# Tuning a helical minibinder against a bacterial HPr protein

The target was a bacterial HPr domain-containing protein, and the starting design was a 67-residue minibinder with three helices.

Target sequence: MKEKIIVVLNKMGLHARPTAMLVQITNGYQSTVKILKDDFEVDAKSIMGIMTLAAGQGSKLNFVADGPDENEVLVAIENFFKSQFGE

Starting design: SEIVRALERLFLRVLKEIVRETPDDAEVRKAGKQLIGEFLEAIKVNSAVVRRIREEALEELIRERNQ

Computed backbone of the complex, before any changes:
């Protein structure tokens, strides 16, 4: 089990299109991935789940990965957010 | 039920936002397929729970009658 805190830099936040892209990334890994924001926890492989976080710019998201590729999925997620969703 | 209606509203809102934000049709279809699957699974789980609760109530009423 590994975790990493990532801050949303994009002005629009974690809106619908980047959420769908994030799920496509997380679905490519065998590890389970959860997102903790404040007191809420959602499945990072669920578009609807992630949208309920309403994560705006500046939101601190704790990604918790557990599985055989837990390090790799966290690296992929971090790179996705650093590129501001490849946009 | 209120839960199902809430799930439907969330699904439709997210779907509309994906379509609005995403110019590439193939990308929209892929995200839409994922979202539809999530919605149907959430509906299935909620329907199964309601059914089980109603079945347990029926069995309890039968048991009480037989005493």
């Amino acid at each position: 089990m590994k975790e990493k805190i990532i801050v949303v830099l994009n002005k629009m936040g974690l809106h619908a299109r980047p959420t769908a892209m994030l799920v496509q990334i997380t679905n490519g890994y065998q590890s389970t991935v959860k997102i903790l924001k404040d007191d809420f926890e959602v499945d990072a492989k669920s578009i609807m789940g992630i949208m309920t976080l309403a994560a705006g710019q500046g939101s601190k998201l704790n990604f918790v990965a557990d599985g055989p590729d837990e390090n790799e999925v966290l690296v992929a997620i971090e790179n996705f957010f650093k590129s501001q969703f490849g946009e | 039920s209120e839960i199902v209606r809430a799930l439907e509203r969330l699904f439709l809102r997210v779907l509309k936002e994906i379509v609005r934000e995403t110019p590439d049709d193939a990308e929209v279809r892929k995200a839409g397929k994922q979202l539809i699957g999530e919605f149907l699974e959430a509906i299935k789980v909620n329907s199964a729970v309601v059914r089980r609760i109603r079945e347990e109530a029926l069995e309890e009423l039968i048991r009480e009658r037989n005493q």

All the structures and binding effects described here were computed, and none was measured in an experiment.

The binder rested its first two helices on the target. Its Leu10, Val14, Ile18 and Leu35 covered a nonpolar patch formed by target Ala16, Ile47, Met48 and Met51. Two binder glutamates flanked this patch, Glu21 hydrogen bonding to the target around His15 and Glu38 around Ser46. Binder Gln34 reached target Asn27, while binder Thr22 and Glu27 met target Arg17.

Each variant was made from the best design so far, called the parent, and compared with it.

## L10F

Leu10, on the binder's first helix, lay against target Met48. Replacing it with phenylalanine left computed binding about level, and the parent stayed. The ring reached target Met51 and Thr52 as well, but covering more surface brought no clear advantage.

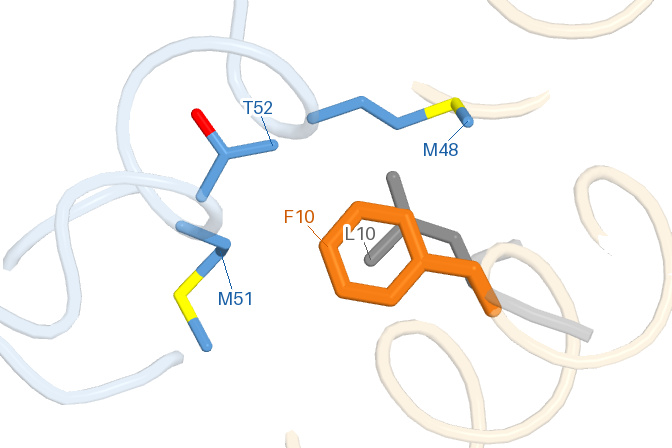
L10F, with the old side chain in gray, the new one in orange and target Met48, Met51 and Thr52 in blue. Throughout, dashed lines are the polar contacts of just the one model drawn; the text goes by what most predictions agree on, which may be fewer bonds.

## V14T

One turn along, binder Val14 touched target Met51. The threonine variant scored below the parent. Thr14 only grazed target Ala16, Ile47 and Met51, and binder Gln34 lost contact with target Val23. Threonine has nearly the shape of valine, so the likely cost was placing a hydroxyl in nonpolar surroundings.

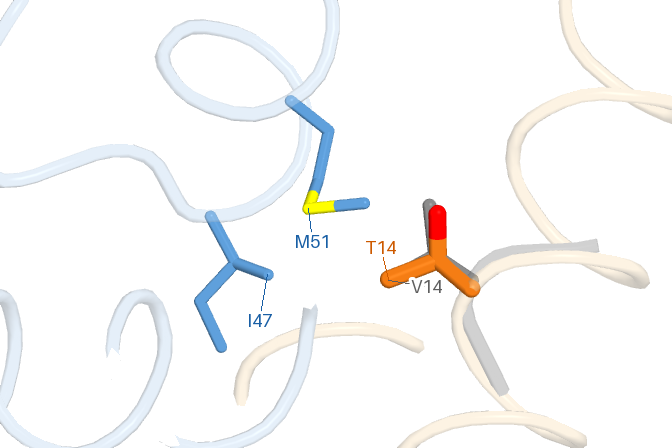
V14T beside target Ile47 and Met51.

## L7K/E21F/T22W

Binder Leu7 had no lasting target contact, and Thr22 leaned on target Arg17. Glu21 hydrogen bonded to target His15 and the backbone of Ala16 and Arg17. Mutating all three was predicted to be severely damaging, and no reliable binding arrangement emerged. Phenylalanine cannot make glutamate's hydrogen bonds, a plausible cause, though the other mutations may have contributed.

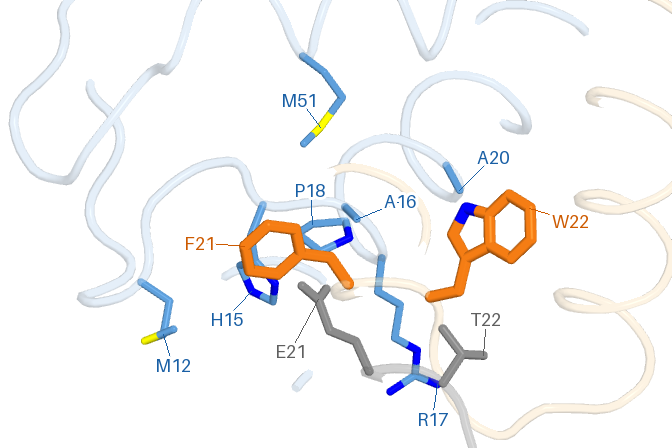
E21F and T22W overlaid on the parent's pose, near target His15, Ala16 and Arg17.

## T22W/K30D/E38Y

Here the mutation of Thr22, beside target Arg17, came with two on the binder's second helix. Lys30 touched target Gln24, and Glu38 hydrogen bonded to target Ser46 and the backbone of Ile47 and Met48. The variant came out far behind in the prediction and could not be placed with confidence. Tyrosine probably fitted the glutamate's site poorly, but its effect was not isolated.

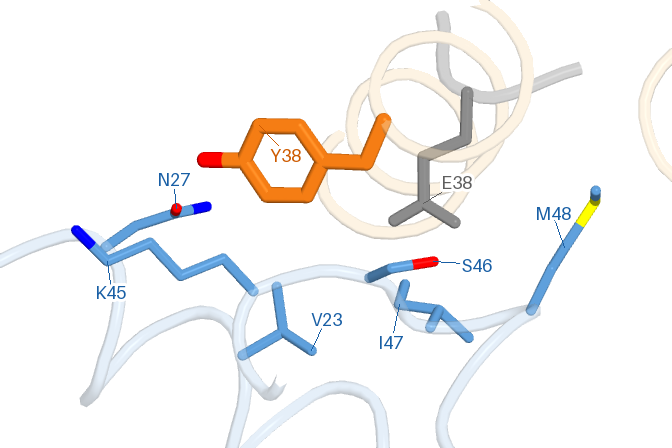
E38Y overlaid on the parent's pose, near target Ser46, Ile47 and Met48.

## L10F/I18L/V50A

Binder Leu10 and Ile18 contacted target Met48 and Ala16 respectively, while Val50, on the third helix, had no regular partner on the target. Computed binding went up, and this variant became the parent. Phe10 spanned target Met48, Met51 and Thr52, Leu18 stayed on Ala16, and Ala50 remained off the interface. Since L10F alone had been neutral, the gain probably needed at least one of the other mutations.

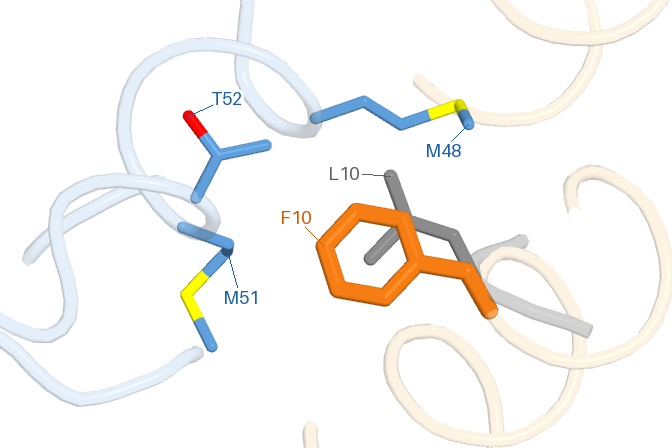
L10F against target Met48, Met51 and Thr52.

## L7A/V45I/A50V

Binder Leu7 now brushed target Met48, whereas Val45, in a loop, and Ala50 lay outside the interface. This combination scored below the parent. Ala7 still skimmed Met48 and the other two gained no partners, so the contacts did not explain the drop.

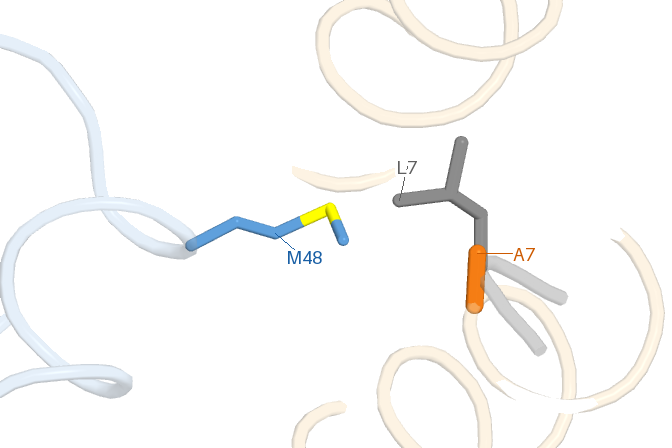
L7A near target Met48.

## T22I/A57E

Thr22, in the loop after the binder's first helix, rested on target Arg17, and Ala57 on the third helix did not engage the target. The pair came out ahead in the prediction and was carried forward. Ile22 kept the Arg17 contact, binder Glu38 gained packing against target Met48, and binder Glu27 lost its salt bridge to Arg17. Isoleucine may better suit the arginine's hydrocarbon stem, although Glu57 could have helped indirectly.

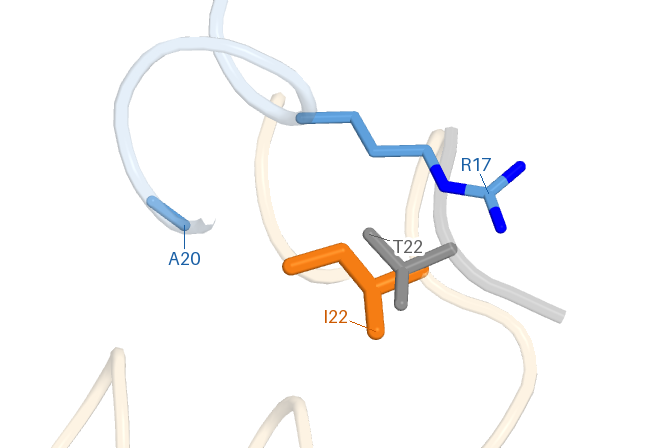
T22I beside target Arg17 and Ala20.

## L35M

On the binder's second helix, Leu35 sat against target Ile47 and Met48. Methionine was predicted to be tolerated, without a clear gain, so leucine stayed. Met35 kept both partners, and target Met48 picked up packing from binder Phe11 while losing it from Glu38. The two similarly sized nonpolar residues seemed to do the same job.

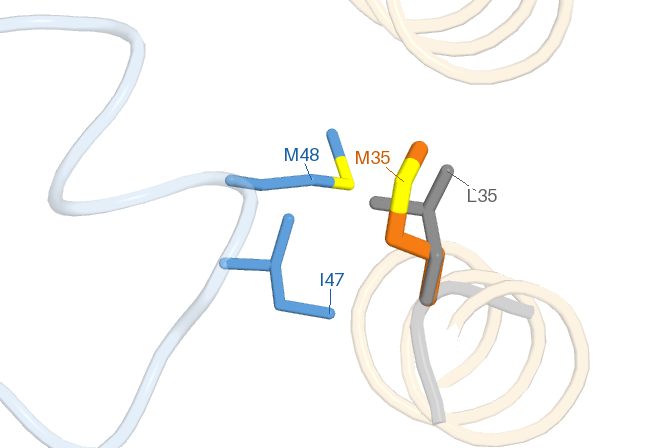
L35M against target Ile47 and Met48.

## I22E

This mutation put a negative charge where binder Ile22 met target Arg17. Computed binding fell sharply. Despite the opposite charges, Glu22 hardly touched the arginine, and neighboring Glu21 lost its hydrogen bonds to target His15 and the Ala16 backbone. Packing at position 22 may help hold Glu21 in place, and adjacent carboxylates may also repel each other.

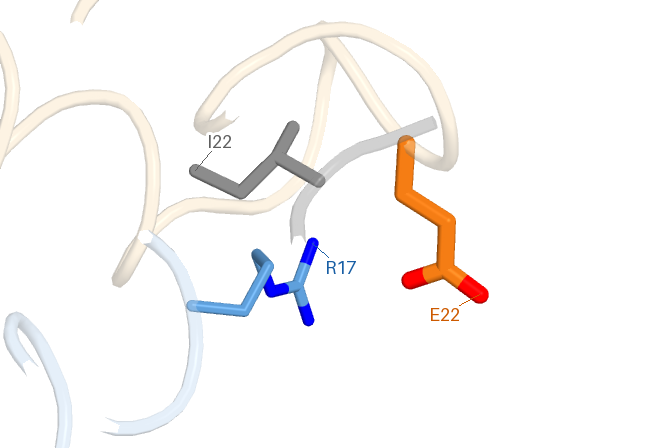
I22E near target Arg17, with the parent overlaid on the variant's pose.

## L7F/E17L/I22R

Binder Leu7 made glancing contact with target Met48, as did binder Glu17 with target Ala16 and Met51, while Ile22 lay on target Arg17. The variant scored far below the parent, and its position on the target was uncertain. Repulsion between the new Arg22 and the target's arginine is one possible explanation among the three changes.

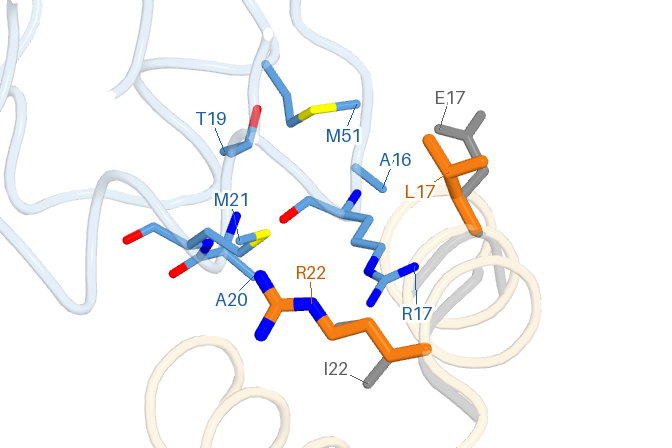
I22R and E17L overlaid on the parent's pose, near target Ala16, Arg17 and Met51.

## K44G

Lys44 sat in the loop between the binder's second and third helices, without a persistent target contact. Glycine there was predicted to be highly damaging, leaving no dependable model of the complex. No direct contact accounted for this, but glycine's flexibility may have loosened the turn that positions the helices.

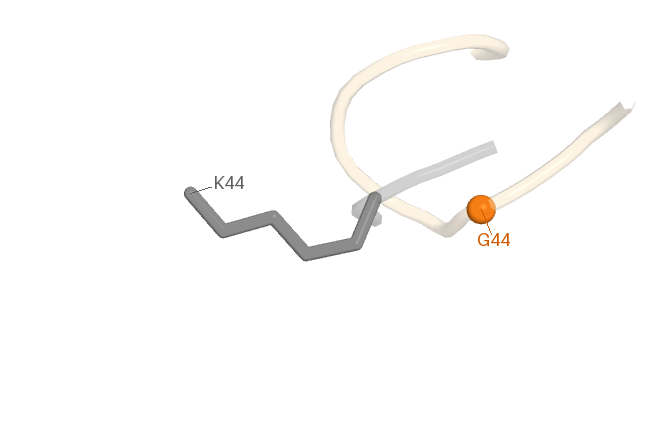
K44G overlaid on the parent's pose, with no target residue close enough to draw.

## Q34W/E38Q

Binder Gln34 hydrogen bonded to target Asn27 and the Lys45 backbone, and Glu38 held the target segment from Ser46 to Met48. Computed binding went down steeply with this pair, and no trustworthy pose was found. Tryptophan is unlikely to reproduce the bonds of Gln34, while glutamine removes the charge at position 38. Either change could have been responsible.

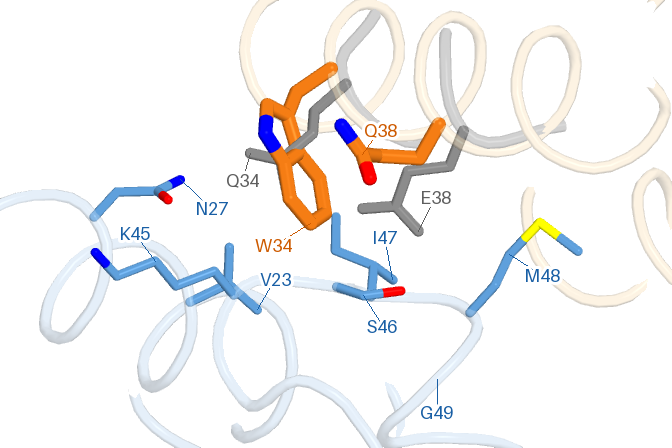
Q34W and E38Q overlaid on the parent's pose, near target Asn27, Lys45, Ser46 and Ile47.

## V49E

Val49, on the binder's third helix, had no consistent contact with the target. Glutamate was predicted to be advantageous, and the variant became the parent. Glu49 did not engage the target either, so any explanation is indirect. Glutamate favors helices more than valine does and may have steadied the fold.

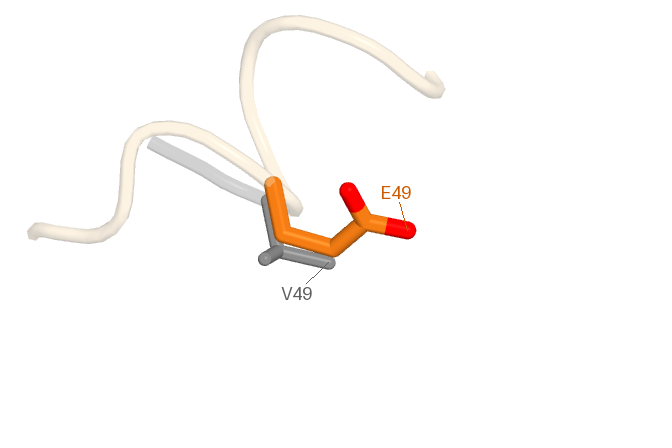
V49E, with no target residue close enough to draw.

## I22Q/E38L

These mutations changed both flanks of the interface, where binder Ile22 touched target Arg17 and Glu38 bonded to target Ser46 and the adjoining backbone. The variant finished far behind in the prediction, with no convincing placement. Leucine's side chain cannot hydrogen bond and glutamine is more polar than isoleucine, so both sites may have suffered.

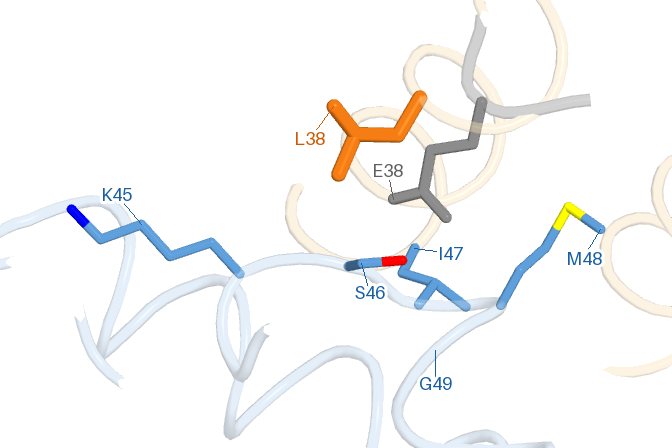
E38L overlaid on the parent's pose, near target Ser46, Ile47 and Met48.

## F10Y/E21L/A31M

Binder Phe10 covered target Met48, Met51 and Thr52, Glu21 bonded to the target from His15 to Arg17, and Ala31 just reached target Ala20 and Ile47. Together the mutations scored far below the parent. Tyr10 added a hydrogen bond to the target's Thr52 backbone, and Met31 nestled against target Ala20, Val23, Gln24 and Ile47, but Leu21 kept only packing against Arg17. Losing the glutamate's bonds probably outweighed the additions.

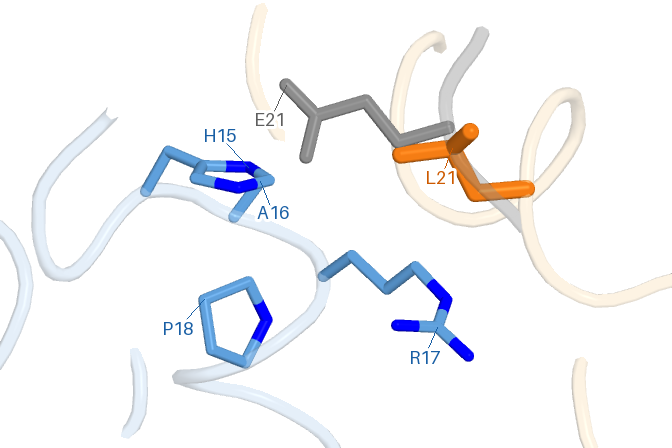
E21L beside target His15, Ala16, Arg17 and Pro18.

## V14T/K30R/E38R

In the parent, Val14 contacted target Met51, Lys30 grazed target Gln24, and Glu38 gripped the target's Ser46 segment. The three mutations brought a large fall in computed binding. Thr14 stayed on Met51 and Arg30 hydrogen bonded to Gln24. Arg38 formed a salt bridge with target Asp43 and bonded to the Lys45 backbone, but the glutamate's hydrogen bonds were gone. Binder Gln34 also lost its bond to target Asn27, and Leu35 came off target Ile47. The new polar contacts apparently could not replace the original network, and V14T had already been unfavorable alone.

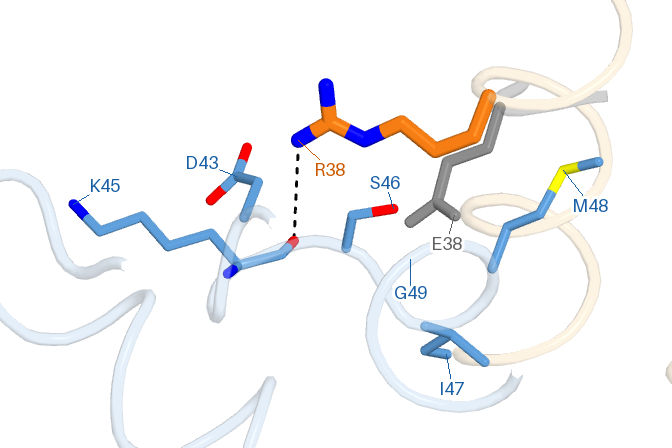
E38R among target Asp43, Lys45, Ser46 and Met48.

## E38F

Here binder Glu38, the hydrogen bond partner of target Ser46, Ile47 and Met48, was changed on its own. Phenylalanine came out far behind in the prediction. The ring lay against target Val23, Lys45 and Ser46, while binder Gln34 lost its hold on target Asn27, Lys45 and Ile47. The likely cost was twofold: the carboxylate's own bonds vanished, and the ring disturbed its neighbor's.

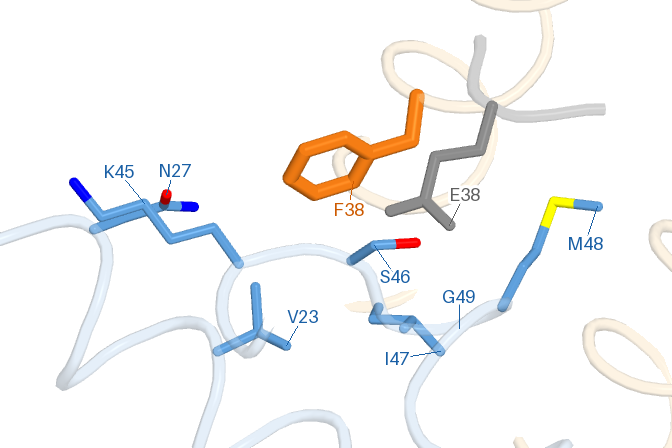
E38F near target Val23, Asn27, Lys45 and Ser46.

## F10L/E38D/A48P

This variant shrank binder Phe10, which lay across target Met48, Met51 and Thr52, and shortened Glu38 at the target's Ser46 segment. It also put proline at binder Ala48, a third-helix position outside the interface. The combination was predicted to be very damaging. Leu10 reached only target Met48, and Asp38 touched Ser46 but hydrogen bonded only to the Ile47 backbone. Binder Glu21 and Gln34 lost their bonds to target Ala16 and Asn27. Aspartate may be too short despite its matching charge, though proline could also have strained the helix.

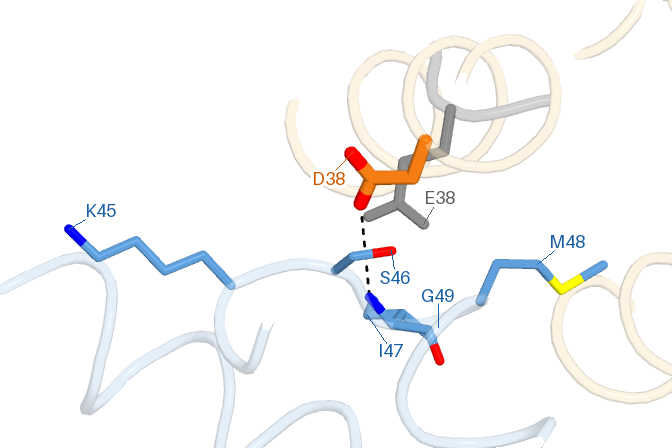
E38D beside target Ser46, Ile47 and Met48.

## L10F/I18L/T22I/V49E/V50A/A57E

The best design overall was the V49E variant, which also inherited L10F/I18L/V50A and T22I/A57E. It scored far above the starting design, and its interface was predicted with confidence.

Final design: SEIVRALERFFLRVLKELVREIPDDAEVRKAGKQLIGEFLEAIKVNSAEARRIREEELEELIRERNQ

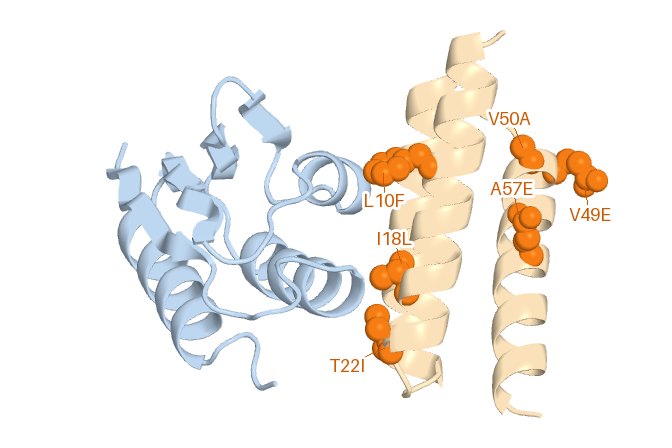
The final complex, with the target in pale blue, the binder in pale orange and side chains that differ from the start as orange spheres.

## What this target wants from a binder

The predictions favor glutamates at binder positions 21 and 38. Glu21 meets target His15 and the backbone of Ala16 and Arg17, while Glu38 meets target Ser46 and the backbone of Ile47 and Met48. Both sites lie at the start of a target helix, where exposed backbone NH groups suit a carboxylate. Binder Gln34 extends this network to target Asn27 and Lys45, although it was never mutated alone.

Around these anchors, the models favor nonpolar binder side chains: phenylalanine or leucine at 10 and valine at 14 for the target's methionines, leucine at 18 for Ala16, and leucine or methionine at 35 for Ile47 and Met48. At 22, a compact, uncharged residue such as isoleucine appears to suit target Arg17.

The predictions argue against replacing either glutamate, adding polarity at 14, placing a charge at 22 or putting glycine at 44. Extra contacts did not reliably raise computed binding, while Glu49 raised it from outside the interface, so the residues supporting the binder's fold deserve attention too.